Engineer: The target is a DUF4303 domain-containing protein from Metabacillus niabensis, and the binder is a 64-residue minibinder made of short helices. The target chain reads: MEFNYNKFSNDLFQELVTAFQKMTEEHKDLYAFTLSCSRDVRSIGVIANTKTYLAKNADKQSEDYWYYKYCENEWEIFDTFHTLSKDMSMFLENDPDKFTNPNTYFFTEEFDEHFDRIVAACDEVISRLRDSKGKQEHPNILLNFNVEDYSMGMTGSTDLRCLMEKKRQRNMKSILKNLCE
The starting binder reads: MTKLEKIMIKHGLNPKEQEKFLQVLAHNNLSLMTEEQFDEVLADMGVSEESRKRITSVFKEIFL

Modelled complex:
């Protein structure tokens, strides 16, 4: 079974636009909207937050304020794209030893190639959203794409360089790769 | 010295300012952000206006 990345990208964009339209209509104070993919690329959805929720749950005078404002871990709104997540999971489950070494439990080269293509699709799709609905209708909503477990907390300073290198490898445009040379 | 480090030094960033730029880079997709959004993140991280100007000039050179 081959994974259809073009269909995935088109379906993901449709799901993302639908979710964005619904959440911006339902929450006039939405300030952040993040496409979120699980580390094992088996689940994909949206995590979002509102100014009202932020004000209730974070102290603007605290050193932790930026964490609550910009890190989706504590945000109010989430929506899982169930059909897409099922497709992602079923692809990997159809040939599990191809994607995870059964003896070491490390991800294989085949998994890494698949992961990179899923991430590239997600980057393209969130950029399409920004260039269409985001920029023209909601320029003040912060848009992001993140892979779970690569979004470090506020206190991960010794791991920051490592996180940056992983993010650059999996999620970077060519400009960022050049900057690290 | 990496190209990024050379750019940050060119714009006069001290080590703390360089760390703040890297923190925003690590938690956000900077290619999706406007200049105003980038500045707001820095302000919310407690970065002074003077430091934000220098750090934002690095963002502008690389992404805008």
């Amino acid at each position: 079974m081959e994974f259809n990345y073009n269909k995935f990208s088109n379906d993901l964009f449709q799901e993302l636009v639908t979710a964005f339209q619904k959440m911006t209509e339902e929450h006039k104070d939405l300030y952040a909207f993040t496409l979120s993919c699980s580390r094992d690329v088996r689940s994909i959805g949206v995590i979002a937050n509102t100014k009202t929720y932020l004000a209730k749950n974070a102290d603007k005078q605290s050193e932790d304020y930026w964490y609550y404002k910009y890190c989706e871990n504590e945000w109010e709104i989430f929506d899982t794209f169930h059909t897409l997540s099922k497709d992602m999971s079923m692809f990997l489950e159809n040939d599990p030893d191809k994607f995870t070494n059964p003896n070491t439990y490390f991800f294989t080269e085949e998994f890494d190639e698949h992961f990179d293509r899923i991430v590239a699709a997600c980057d393209e799709v969130i950029s399409r959203l920004r260039d269409s609905k985001g920029k023209q209708e909601h320029p003040n909503i912060l848009l992001n794409f993140n892979v779970e477990d690569y979004s470090m907390g506020m206190t991960g300073s010794t791991d920051l360089r490592c996180l940056m290198e992983k993010k650059r490898q999996r999620n970077m445009k060519s400009i960022l790769k050049n900057l690290c040379e | 010295m990496t190209k990024l480090e050379k750019i940050m030094i060119k714009h006069g960033l001290n080590p703390k300012e360089q760390e703040k730029f890297l923190q925003v880079l690590a938690h956000n997709n900077l290619s999706l952000m406007t200049e105003e959004q980038f500045d707001e993140v820095l302000a919310d991280m407690g970065v002074s206006e003077e430091s934000r100007k220098r750090i934002t000039s690095v963002f502008k050179e690389i992404f805008l």
How does this starting design sit?

Analyst: Its second and third helices, and the loop between them, cover most of the modelled site. Binder H27 and M45 both lie against target W66. Binder D44 reaches target K69 and Y70, and E40 also pairs with K69. In the loop, binder L32 nestles among target I126, S127, R130 and N144. At the binder's front end, K3 and L4 run along target L179. All of this, the poses and the changes in binding alike, is computed; nothing has been measured in a lab.

Engineer: Start with helix 3, where binder M45 touches target W66. The replacement is M45->F. Is it likely to make the binder stickier toward the target?

Analyst: No, it is predicted to be less sticky, so the starting design remains the incumbent. Methionine gives W66 a flexible, greasy partner. With phenylalanine, the model finds no placement it can trust at this position, so the contacts cannot show what fails. The stiffer ring may simply fit less well.

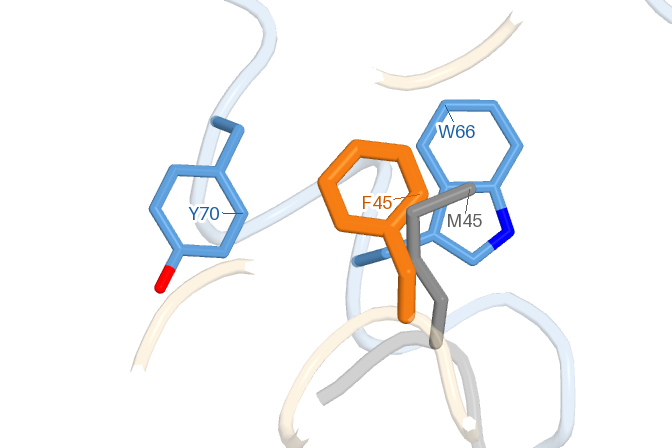
M45->F on the binder, with the old side chain in gray, the new one in orange and target residues W66 and Y70 in blue. These views use one predicted model apiece and draw its polar contacts as dashes; the description keeps to bonds found in a majority of the models.

Engineer: Next is binder H27, at the end of helix 2. It touches target W66, C71 and M152, and its side chain hydrogen-bonds to the backbone of M152. The replacement is H27->I. How does the binder compare with the incumbent in its binding to the target?

Analyst: It is predicted to bind far better, and it becomes the incumbent. Isoleucine gives up M152 entirely, including the hydrogen bond, but stays against W66 and C71. The backbone bond to target N144 also survives. Some contacts at the binder's front end, from T2 and K3, disappear. A plausible reason for the gain is that a greasy side chain suits W66 and C71 better than a polar histidine.

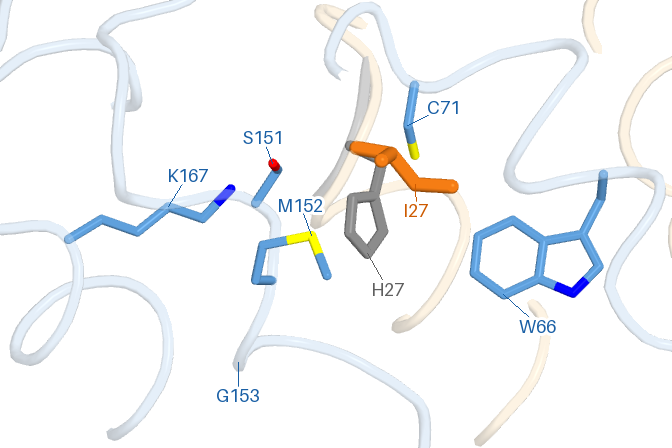
H27->I on the binder, shown with target residues W66, C71, S151, M152, G153 and K167.

Engineer: One position earlier, binder A26 makes only slight contact with target K167. Take A26->D. If it were made, would binding to the target suffer?

Analyst: No, it is predicted to hold steady, and the incumbent stays without it. Aspartate forms a salt bridge with target R168, and the backbone at 26 hydrogen-bonds to K167. Binder N29 also picks up contact with target F145. Those additions bring no predicted benefit, perhaps because burying a charge costs about as much as the new pairing returns.

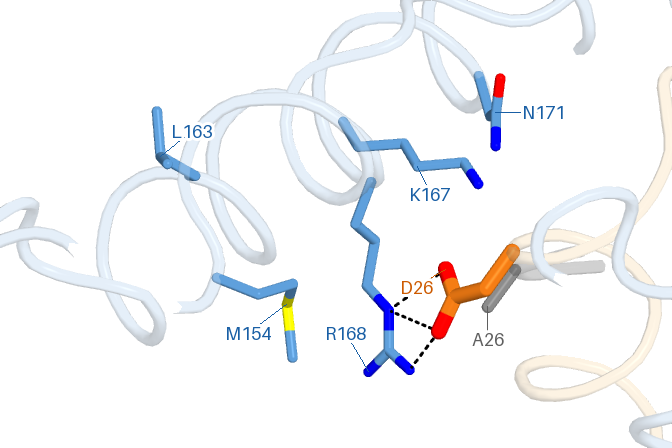
A26->D on the binder, shown with target residues M154, L163, K167, R168 and N171.

Engineer: Now the loop. Binder N29 holds target N144 through a backbone hydrogen bond. Is N29->L likely to make the binder stickier?

Analyst: No, it is predicted to be far less sticky, and the incumbent stands. Leucine lies against target L142 and N144, but the backbone bond at 29 is gone and the whole pose shifts. Backbone bonds from I27 to N144 and from S31 to target R130 go too, as does L32's contact with I126. New contacts from T2 and K3 do not make up for this. The larger, greasy side chain probably disturbs a loop that relies on its backbone.

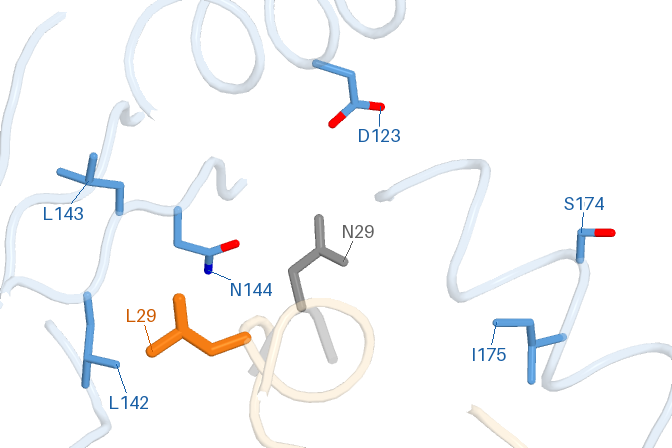
N29->L on the binder, shown with target residues D123, L142, L143, N144, S174 and I175.

Engineer: Further along the loop, the backbone of binder S31 hydrogen-bonds to target R130. The replacement is S31->M. How does that design compare with the incumbent?

Analyst: It is predicted to bind worse, so nothing is carried forward. Methionine finds greasy neighbours in target M172 and I175, and the binder's first residues gain contacts near C180 and L179. In exchange, the backbone bond to R130 is lost, and L32 no longer touches R130. The likely lesson is that added greasy contact does not repay a loosened hold on R130.

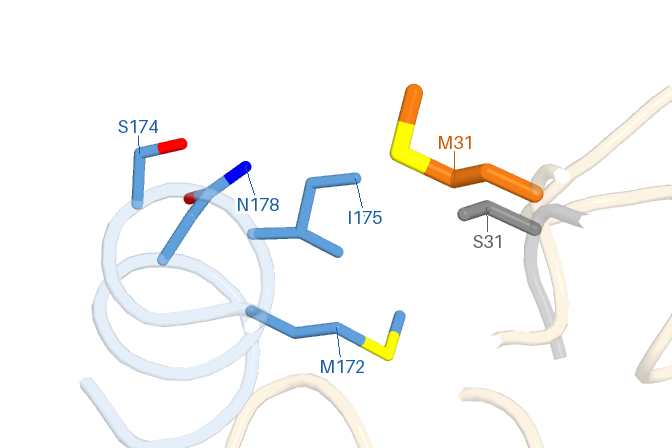
S31->M on the binder, shown with target residues M172, S174, I175 and N178.

Engineer: At the binder's front end, K3 in helix 1 rests against target L179. If K3->L were made, would binding suffer?

Analyst: No, binding is predicted to stay about level, and the incumbent keeps its lysine. Leucine rests against the same L179, which may be why so little changes. Elsewhere, binder L25 gains contact with target R168, and Q37 bonds to the backbone of P139, with no visible payoff.

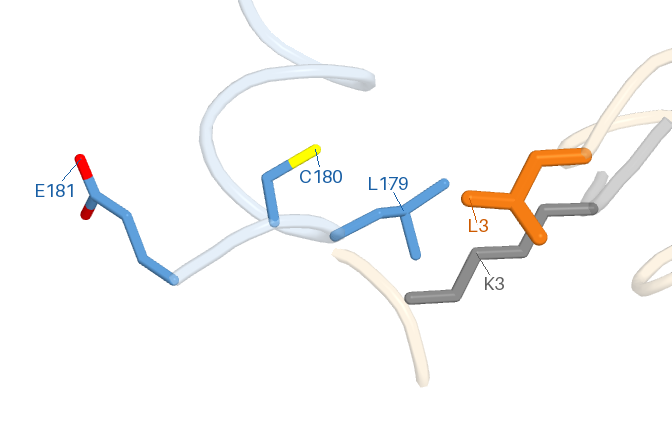
K3->L on the binder, shown with target residues L179, C180 and E181.

Engineer: Binder E19, in helix 2, has no lasting contact with the target. Is E19->F likely to make the binder stickier?

Analyst: No, stickiness is predicted to be about the same, and the incumbent is unchanged. Phenylalanine does reach target L160, and the pose shifts, bringing L4 and L25 new contacts with target L179 and L176. The contacts do not explain why this adds nothing; a new greasy touch is evidently no guarantee of a better prediction.

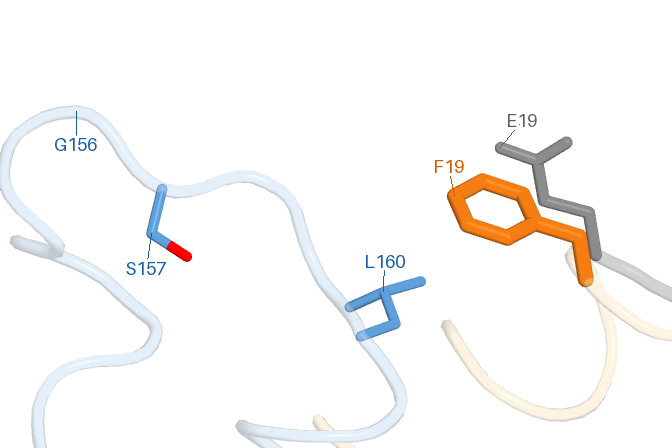
E19->F on the binder, shown with target residues G156, S157 and L160.

Engineer: Back to helix 3. Binder D44 forms a salt bridge with target K69, hydrogen-bonds to Y70 and lies against Y65. The replacement is D44->H. How does it compare with the incumbent?

Analyst: It is predicted to bind far worse, and the incumbent stands. The model cannot settle histidine into a dependable position, so its contacts are unknown. Charge offers a reasonable explanation: aspartate is negative and suits the positive K69, whereas histidine cannot supply that negative charge.

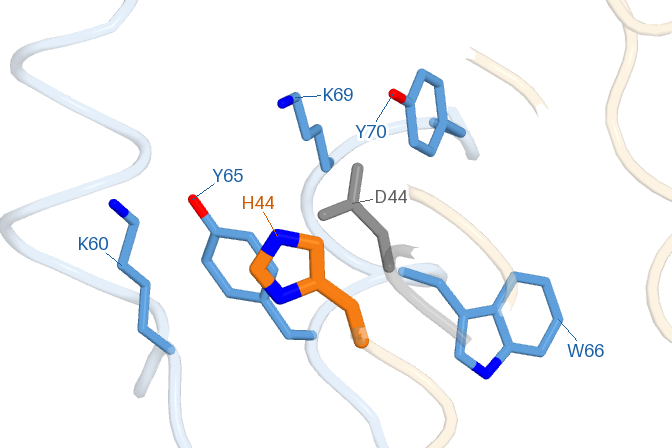
D44->H on the binder, shown with target residues K60, Y65, W66, K69 and Y70.

Engineer: In the loop, binder L32 sits among target I126, S127, R130 and N144. If L32->F were made, would binding suffer?

Analyst: Yes, it is predicted to suffer, and leucine stays in the incumbent. Phenylalanine keeps I126, S127 and R130 and adds a backbone bond to R130, but it loses N144 as the pose shifts. L25 also leaves target M172, while the front end gains contacts. The bulkier ring may fit this pocket less neatly than leucine.

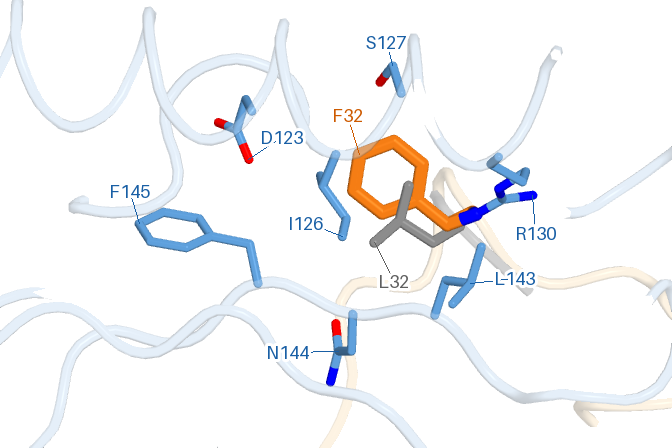
L32->F on the binder, shown with target residues D123, I126, S127, R130, L143, N144 and F145.

Engineer: Binder Q23 is in helix 2 and has no steady partner on the target. Is Q23->L likely to make the binder stickier?

Analyst: Yes, it is predicted to be stickier, and this design becomes the incumbent, carrying L23 alongside I27. Leucine now lies against target W66 and M164, where glutamine had nothing firm. The likely reason is that a greasy side chain suits these greasy neighbours better than a polar one.

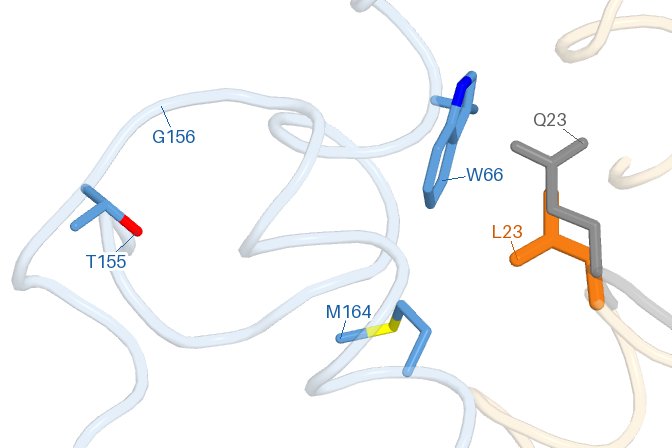
Q23->L on the binder, shown with target residues W66, T155, G156 and M164.

Engineer: Binder V41, in helix 3, rests against target Y70. The replacement is V41->S. How does it compare with the new incumbent?

Analyst: It is predicted to bind worse, so valine stays. Serine still touches Y70, and L4 and L32 gain contacts with target M172 and L143. The listed contacts therefore hide the loss. Serine is smaller and more polar, so it probably gives the aromatic ring a poorer partner.

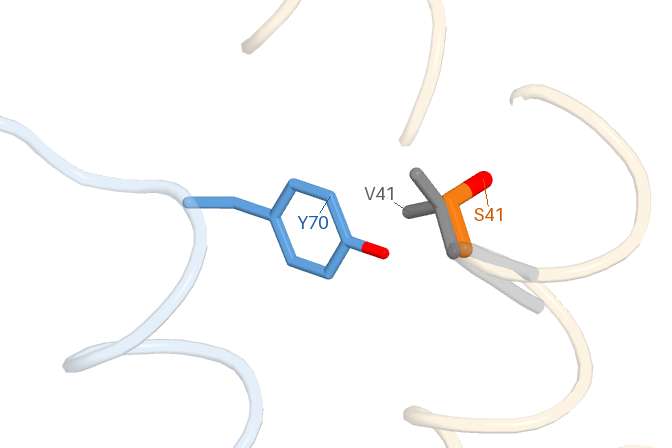
V41->S on the binder, shown with target residue Y70.

Engineer: Binder N28 begins the loop after helix 2, only grazing target L142, N144 and N171. If N28->K were made, would binding suffer?

Analyst: No, it is predicted to improve, and the incumbent now carries K28 with I27 and L23. Lysine forms a salt bridge with target E72, and its side chain bonds to the backbone of Y70. It also lies along Y70, L142 and N144, while its own backbone bonds to K167. The pose shifts, costing L25 and A26 their backbone bonds to N171. The positive charge facing E72 is a likely source of the gain.

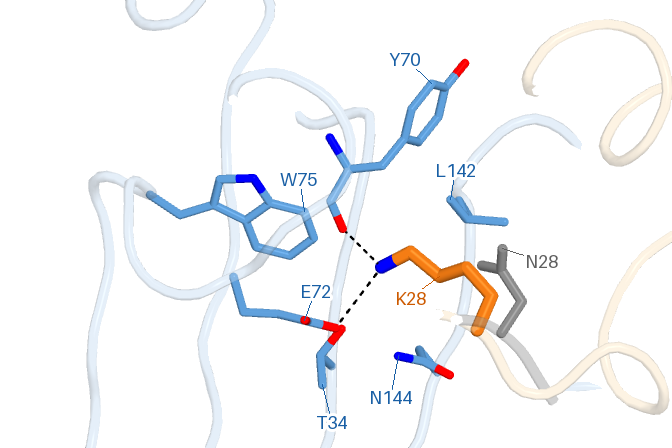
N28->K on the binder, shown with target residues T34, Y70, E72, W75, L142 and N144.

Engineer: In this incumbent, binder A26 rests against target L163. Is A26->V likely to make the binder stickier?

Analyst: No, it is predicted to be far less sticky, and alanine stays. The model gives no trustworthy placement for valine, so the contacts cannot explain the drop. Crowding is possible, but aspartate is also larger than alanine and held level here in an earlier incumbent, so size alone is not a secure answer.

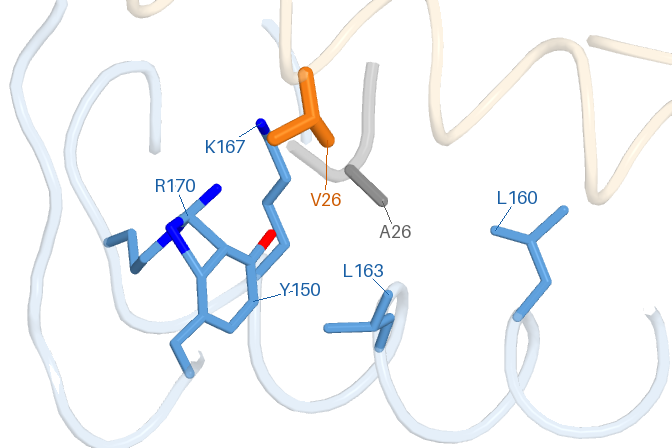
A26->V on the binder, laid onto the earlier design's pose, with target residues Y150, L160, L163, K167 and R170.

Engineer: Return to binder V41, against target Y70, this time with V41->W. How does it compare with the incumbent?

Analyst: It is predicted to bind far worse, and the incumbent stands. Tryptophan keeps Y70 and even adds a backbone bond to it, but K28 loses its contact with target L142. The large side chain probably crowds its surroundings. With serine also predicted worse, valine's moderate, greasy bulk looks well matched here.

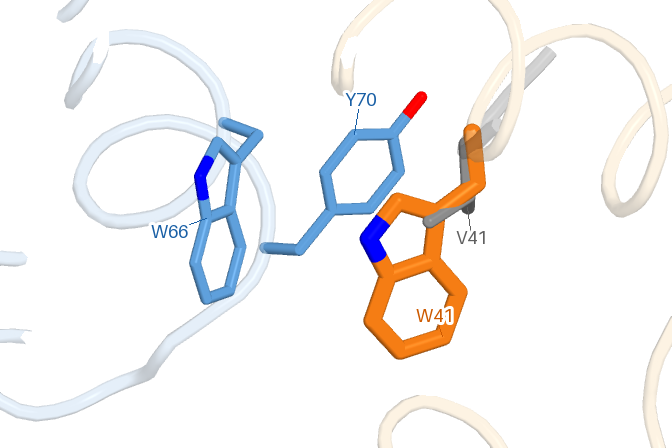
V41->W on the binder, shown with target residues W66 and Y70.

Engineer: And binder M45 again, against target W66, with M45->R. If it were made, would binding suffer?

Analyst: Yes, it is predicted to suffer, so methionine remains. Arginine still touches W66, and V41 gains contact with W66 too, but D44 no longer rests against K69. A charged side chain may suit this spot less than methionine. Phenylalanine was also predicted worse, so greasiness alone is not enough.

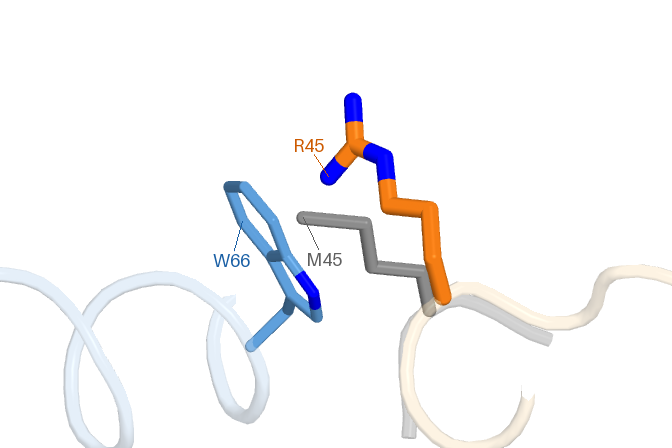
M45->R on the binder, shown with target residue W66.

Engineer: Which design is best overall, then?

Analyst: The one carrying H27->I, Q23->L and N28->K, predicted to bind far better than the start. Its sequence reads: MTKLEKIMIKHGLNPKEQEKFLLVLAIKNLSLMTEEQFDEVLADMGVSEESRKRITSVFKEIFL

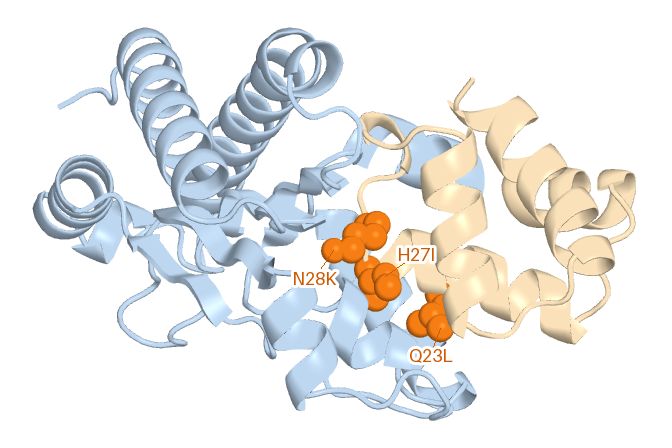
The whole final complex, with the target in pale blue, the binder in pale orange and the side chains that differ from the start as orange spheres.

Engineer: What does this target want from a binder?

Analyst: The predictions favor greasy side chains at binder 27 and 23, facing target W66 and its neighbours, and a lysine at 28, near E72. They favor keeping an acid at 44 for K69, valine at 41 beside Y70, and methionine at 45 against W66. In the loop, they favor leucine at 32, and keeping N29 and S31, whose backbones hold N144 and R130.

Engineer: And what should be avoided?

Analyst: Bulky greasy replacements at 29 and 31, an aromatic ring at 32 or 45, and either extreme of size at 41. Position 26 is less clear: aspartate is tolerated, valine is not. Positions 3 and 19 look forgiving, at least for the single replacement tried at each. Above all, a new contact is worth little in these predictions if it costs the loop its backbone bonds.